The target is a GIY-YIG domain-containing protein from Xanthomonadales.

Target sequence: MKRDLVTATPAADAASQSPEADGAWCLYLIECRNGSYYAGITNRLDARYAAHVAGRGARYTRANPPLRLLGFRRYPDRASASRAEWQIKQLPRKRKLAFLLADSSQ

Starting antibody Fv, with VH and VL each numbered sequentially: VH: QVQLVQSGAEVKKPGASVKVSCKASGYTFTDYNMHWVRQAPGQGLEWMGYIHLRLGVTKYHQNFKDRVTMTRDTSISTAYMELSRLRSDDTAVYYCARSLDSSILQGPIGYWGQGTTVTVSS VL: DIVMSQSPSSLSASVGDRVTITCKSSQSLLIGFLKKNFLAWYQQKPGKSPKLLIYWASSRASGVPDRFSGSGSGTDFTLTISSLQPEDFATYYCQQSLSGSTFGQGTKLEIK

All structures and binding effects here are computed, not measured, and may be mistaken.

What happens when VH D31Y and VL F33H are made together? The variant ranks far lower than the start, which remains the incumbent, the best design so far. VH D31 forms a salt bridge with target R68, while VL F33 nestles against target C26, L45, D46 and F72. The replacements remove a charge and make a hydrophobic ring more polar, but the variant cannot be placed reliably, and either could be responsible.

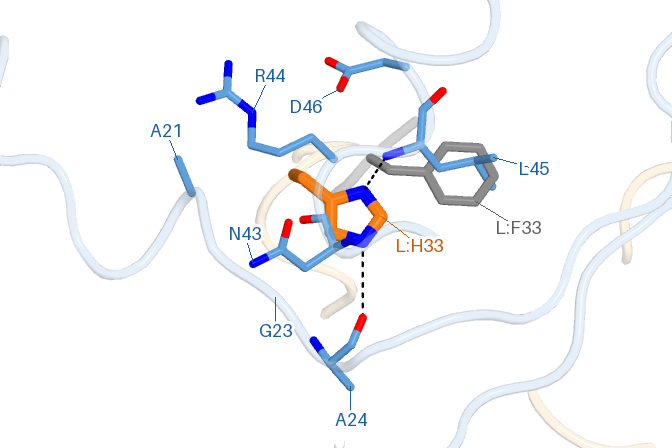
VL F33H near target A24 and N43 to D46, with the old side chain gray, the new one orange and target residues blue. Only one of the repeated predictions is pictured each time, with dashes for its possible hydrogen bonds; the discussion ignores those that don't recur across predictions.

How does VL F33V fare alone? It is predicted to impair binding and is dropped. Its modelled position is uncertain, but a small, branched valine probably cannot cover the surface that phenylalanine spans between target C26 and F72.

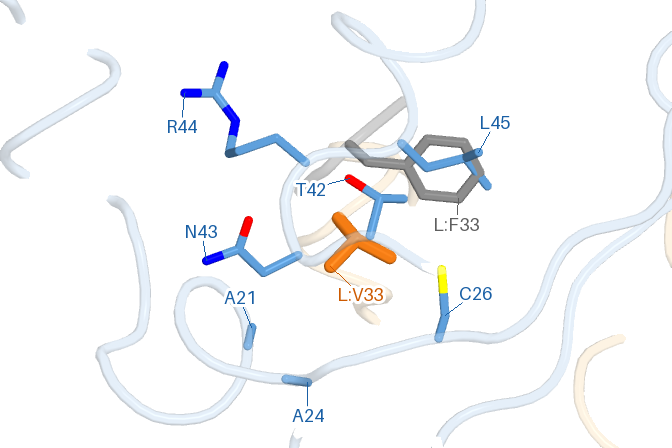
VL F33V with target A24, C26 and T42 to L45.

What about pairing VH V57W with VL F33Y? This is predicted to be very harmful, so the start stays. VH V57 lies against target L97 and A98, where tryptophan may be too bulky, and tyrosine adds a hydroxyl to the largely hydrophobic contact made by VL F33. With no dependable structure, neither explanation can be singled out.

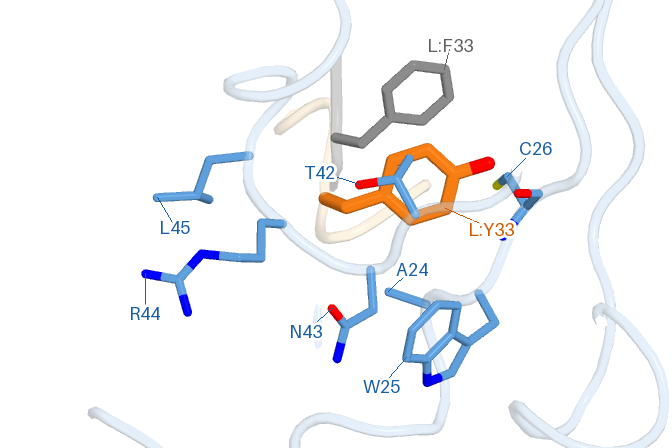
VL F33Y, laid onto the earlier design's pose, beside target A24 to C26 and T42 to L45.

Does VH K59R make a difference? It is predicted to be harmless but offers no gain, and lysine stays. The lysine hydrogen-bonds to the backbone of target L101 and pairs with target D103, whereas arginine only grazes L101 as the binder shifts. Those polar contacts seem to contribute little.

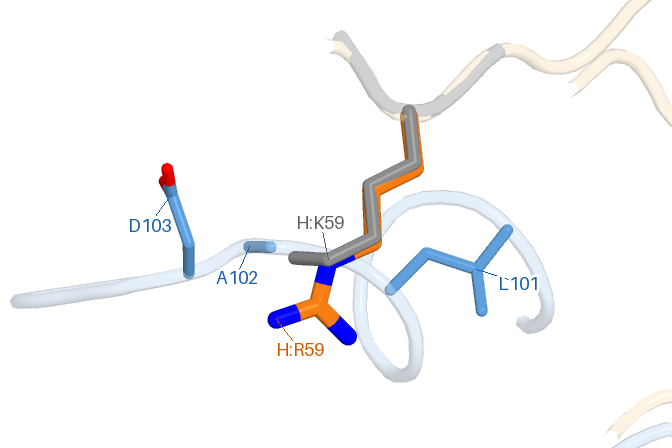
VH K59R with target L101, A102 and D103.

And VH I104V, in CDR-H3? The variant ranks level with the incumbent and is not kept. Both side chains make only glancing contact with target L69, so trimming one carbon has little to disturb.

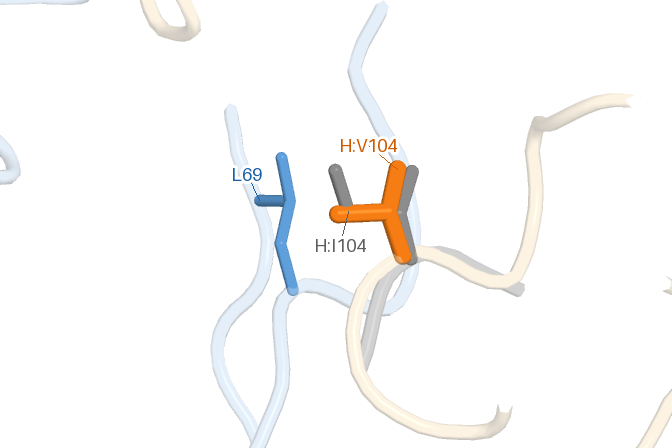
VH I104V beside target L69.

What does VL G32S do in CDR-L1? Predicted binding is essentially unchanged, and glycine remains. It just brushes target D46, and serine finds no lasting partner, so little is lost or gained.

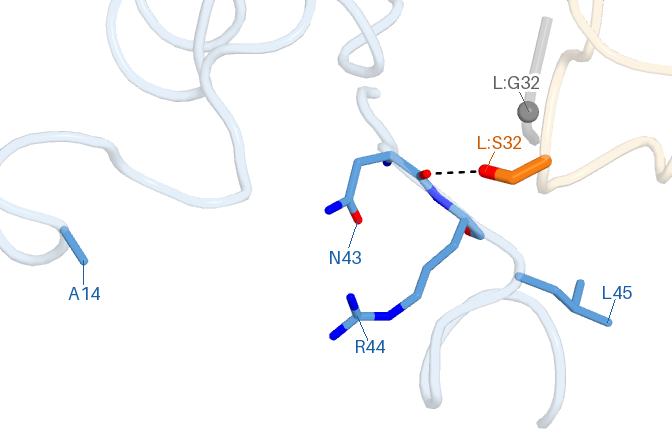
VL G32S with target A14, N43, R44 and L45.

How does the interface respond to VH L55E? The replacement is predicted to improve binding, and the variant becomes the incumbent. Leucine rests against target Y37 and L97. In a shifted pose, glutamate preserves both contacts while adding a hydrogen bond to Y37 and a salt bridge to target R93. It likely suits this spot because its carbon stem can lie on the hydrophobic surface while its charged tip reaches polar partners.

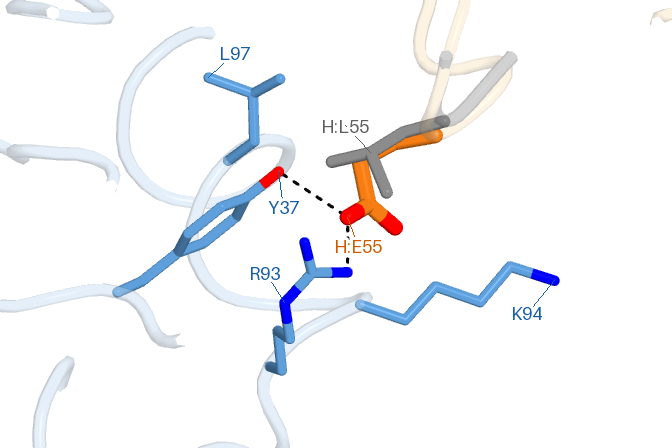
VH L55E among target Y37, R93, K94 and L97.

With VH E55 in place, what comes of VH S103T plus VL K35G? The pair ranks about the same and is set aside. Threonine maintains the backbone hydrogen bond from VH 103 to target L69. Glycine gives up the salt bridge between VL K35 and target D46, while the binder moves and VL F33 picks up target A24. The bridge may be dispensable, or its loss may be offset.

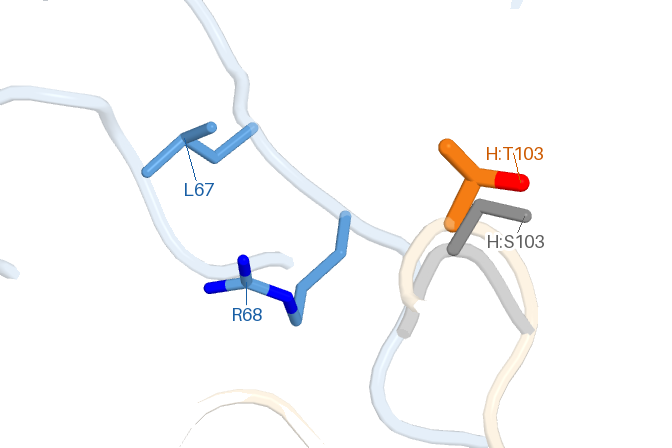
VH S103T next to target L67 and R68.

Does VL L30S matter? It is predicted to be harmless, and the incumbent stands. Leucine hardly reaches target E20, and serine has no consistent contact after the pose adjusts, as fits a peripheral position.

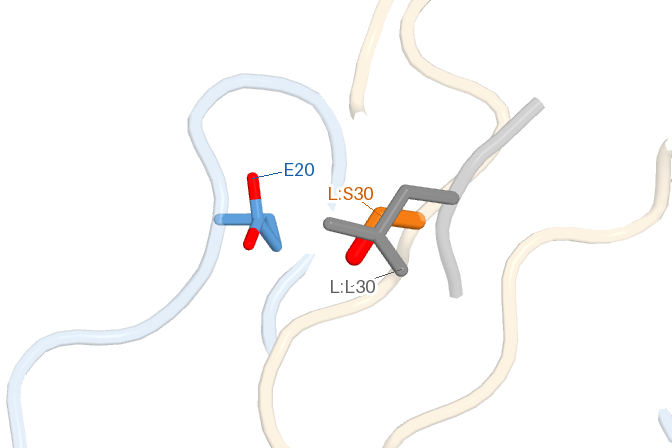
VL L30S near target E20.

What if VH D31S is combined with VL I31L? Together they are predicted to diminish binding, and neither is kept. Serine loses the salt bridge to target R68. Leucine still meets target F72 and adds R74, but the binder shifts: VL L98 leaves F72, while VL F33 gains contact with R74 and a backbone hydrogen bond to target L45. The missing charge pair is a plausible cause, though it is not tested alone.

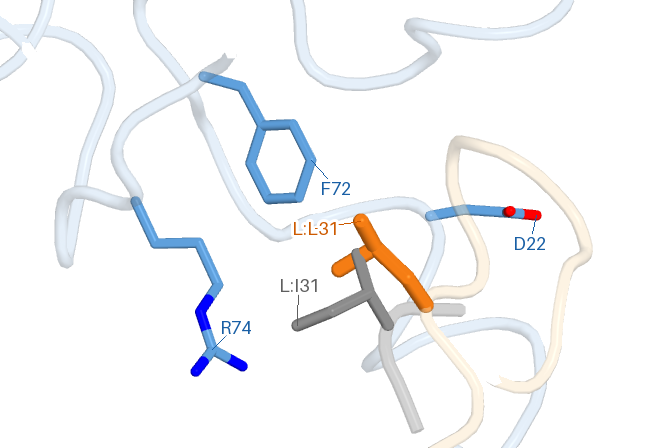
VL I31L with target D22, F72 and R74.

Where does VH H52D rank? Lower than the incumbent, so histidine stays. Both residues touch target L97, but a carboxylate is probably a poorer neighbor for that hydrophobic side chain. The pose also changes, and VL F33 loses its backbone hydrogen bond to target D46 and its contact with target F72. A replacement in one chain can thus cost contacts in the other.

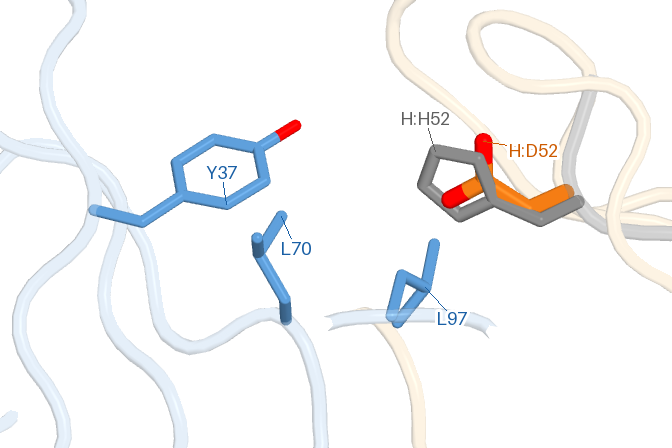
VH H52D with target Y37, L70 and L97.

What is the effect of VH S103I? Predicted binding holds steady, and the replacement is not adopted. The binder moves, yet the hydrogen bond to target L69 survives, presumably because it joins two backbones and needs no particular side chain.

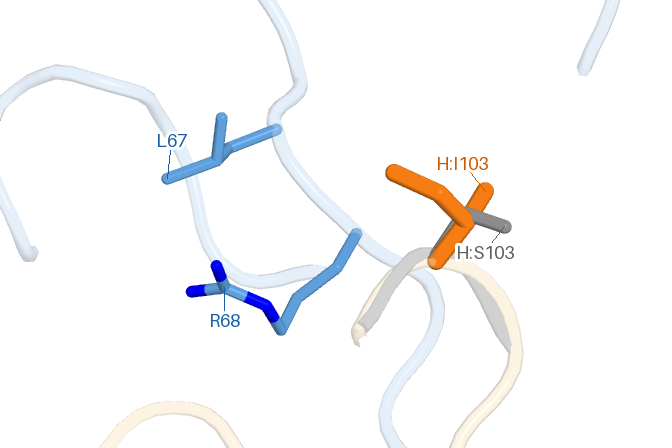
VH S103I beside target L67 and R68, with the old binder laid onto the new pose.

And VH S103T by itself? It ranks alongside the incumbent, which keeps its serine. The same backbone bond to target L69 persists, although a shift takes VL F33 off target F72. Serine, threonine and isoleucine appear interchangeable here.

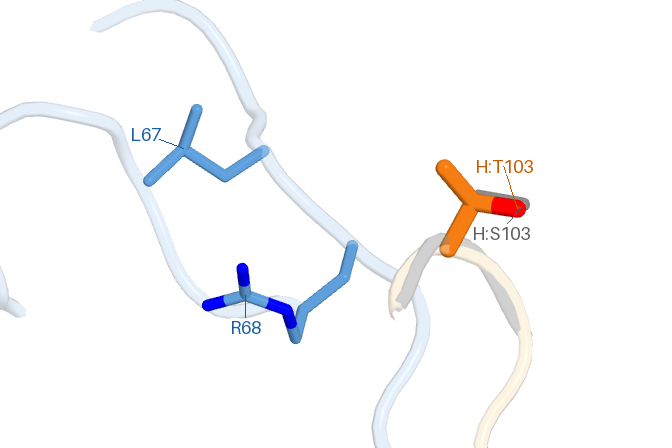
VH S103T with target L67 and R68.

What follows from VH L105R? It is predicted to impair binding severely and is discarded. Leucine lies against target R68 and L70 while its backbone hydrogen-bonds to target L69. No reliable pose emerges for the variant, but arginine would bring a positive charge close to R68 and sacrifice a hydrophobic contact.

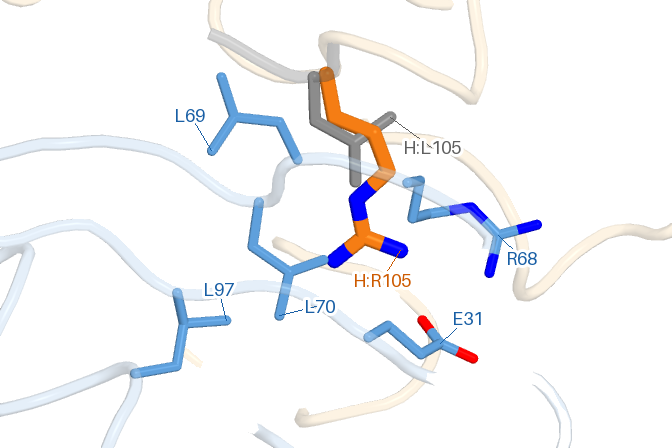
VH L105R, laid onto the earlier design's pose, among target E31, R68 to L70 and L97.

How does VL F33I compare? The variant ranks lower, and phenylalanine is retained. In a shifted pose, isoleucine keeps the contacts with target C26, N43, R44 and L45 and the backbone bond to target D46, but no longer reaches target F72. Since that contact also disappears harmlessly with VH S103T, the broader fit of the flat ring probably matters too.

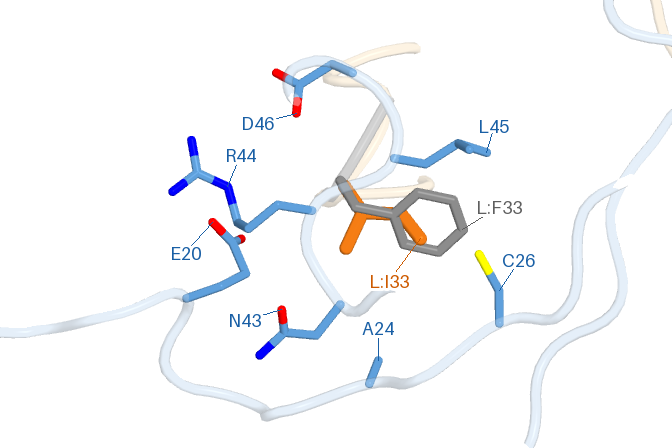
VL F33I with target A24, C26 and N43 to D46.

What do VL G32Y and VL L98V do together? They are predicted to boost binding, and both enter the new incumbent. Glycine only skims target E20 and A21, whereas tyrosine settles against target D22, G23 and L45. VL 98 trades target F72 for R74. As the binder repositions, VH K59 leans on target L101, VL S28 makes a backbone hydrogen bond to R74, and VL F33 exchanges target L45 for Y28. This variant alone cannot divide the credit.

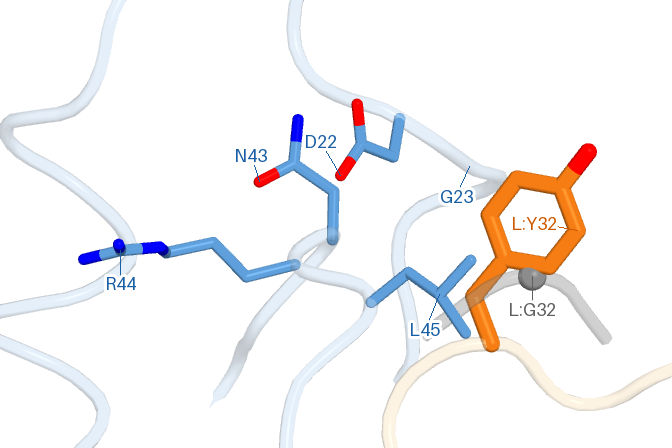
VL G32Y with target D22, G23 and N43 to L45.

What happens when VL V98L restores the leucine? The reversal is predicted to be harmless but no help, so valine stays. Leucine touches target F72 as well as R74, and VL I31 also gains R74, without evident benefit. This points to VL G32Y as the source of the preceding gain, likely because its ring reaches surface that glycine and serine cannot.

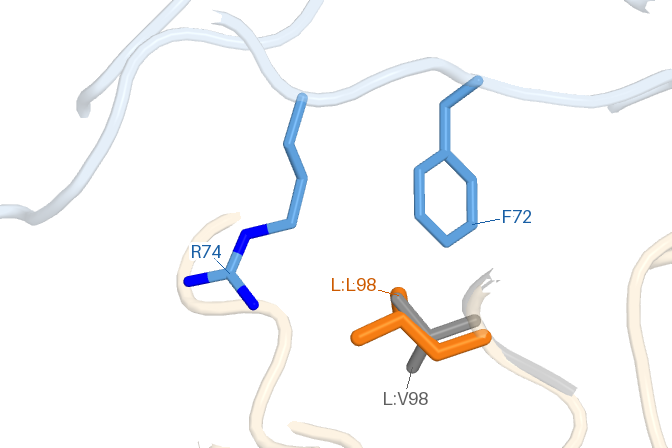
VL V98L beside target F72 and R74.

How does VH R54K fare? It is predicted to be helpful, and this variant takes over as the incumbent. Lysine, like arginine, forms a salt bridge with target E31 while sitting near the positive charge of target R68. The contacts do not explain the gain.

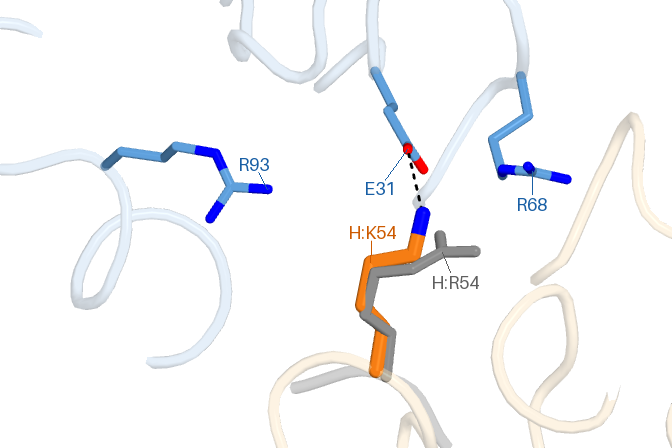
VH R54K among target E31, R68 and R93.

The best design overall carries VH R54K, VH L55E, VL G32Y and VL L98V. It ranks far higher than the start, and its interface is predicted with moderate confidence.

Its sequence: VH: QVQLVQSGAEVKKPGASVKVSCKASGYTFTDYNMHWVRQAPGQGLEWMGYIHLKEGVTKYHQNFKDRVTMTRDTSISTAYMELSRLRSDDTAVYYCARSLDSSILQGPIGYWGQGTTVTVSS VL: DIVMSQSPSSLSASVGDRVTITCKSSQSLLIYFLKKNFLAWYQQKPGKSPKLLIYWASSRASGVPDRFSGSGSGTDFTLTISSLQPEDFATYYCQQSVSGSTFGQGTKLEIK

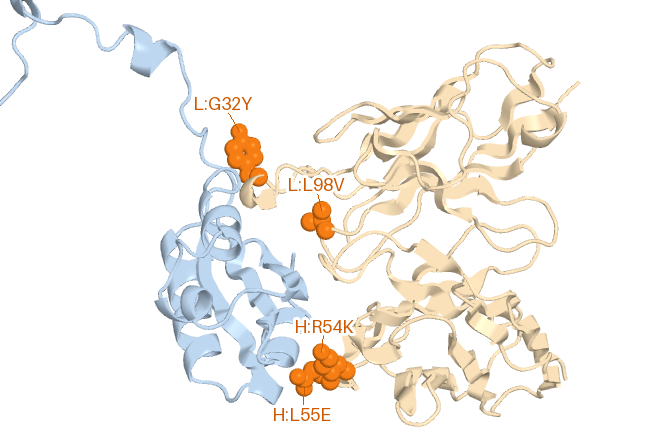
The whole final complex, with the target pale blue, the binder pale orange and side chains that differ from the start as orange spheres.

For this target, the predictions favor hydrophobic contacts bordered by well-placed charges. In CDR-H2, that means glutamate at VH 55 to engage target Y37 and R93, lysine over arginine at VH 54 opposite target E31, and histidine over aspartate at VH 52, which joins VH V57 on target L97. Around target R68 to L70, they favor leucine at VH 105 and probably aspartate at VH 31, although the latter is only replaced in pairs. VH 103 bonds through its backbone and tolerates varied side chains.

In VL, the predictions favor two neighboring aromatics: tyrosine at 32 against target D22 and L45, and phenylalanine at 33 against target C26, Y28, Y49 and F72. VL 30, VL 98, VH 59 and VH 104 accept the alternatives tried. The choices to avoid are smaller aliphatic residues at VL 33, a negative charge at VH 52 and especially arginine at VH 105. Polar rings at VL 33 and bulky aromatics at VH 31 or VH 57 also warrant caution, though the evidence against them comes only from combined replacements.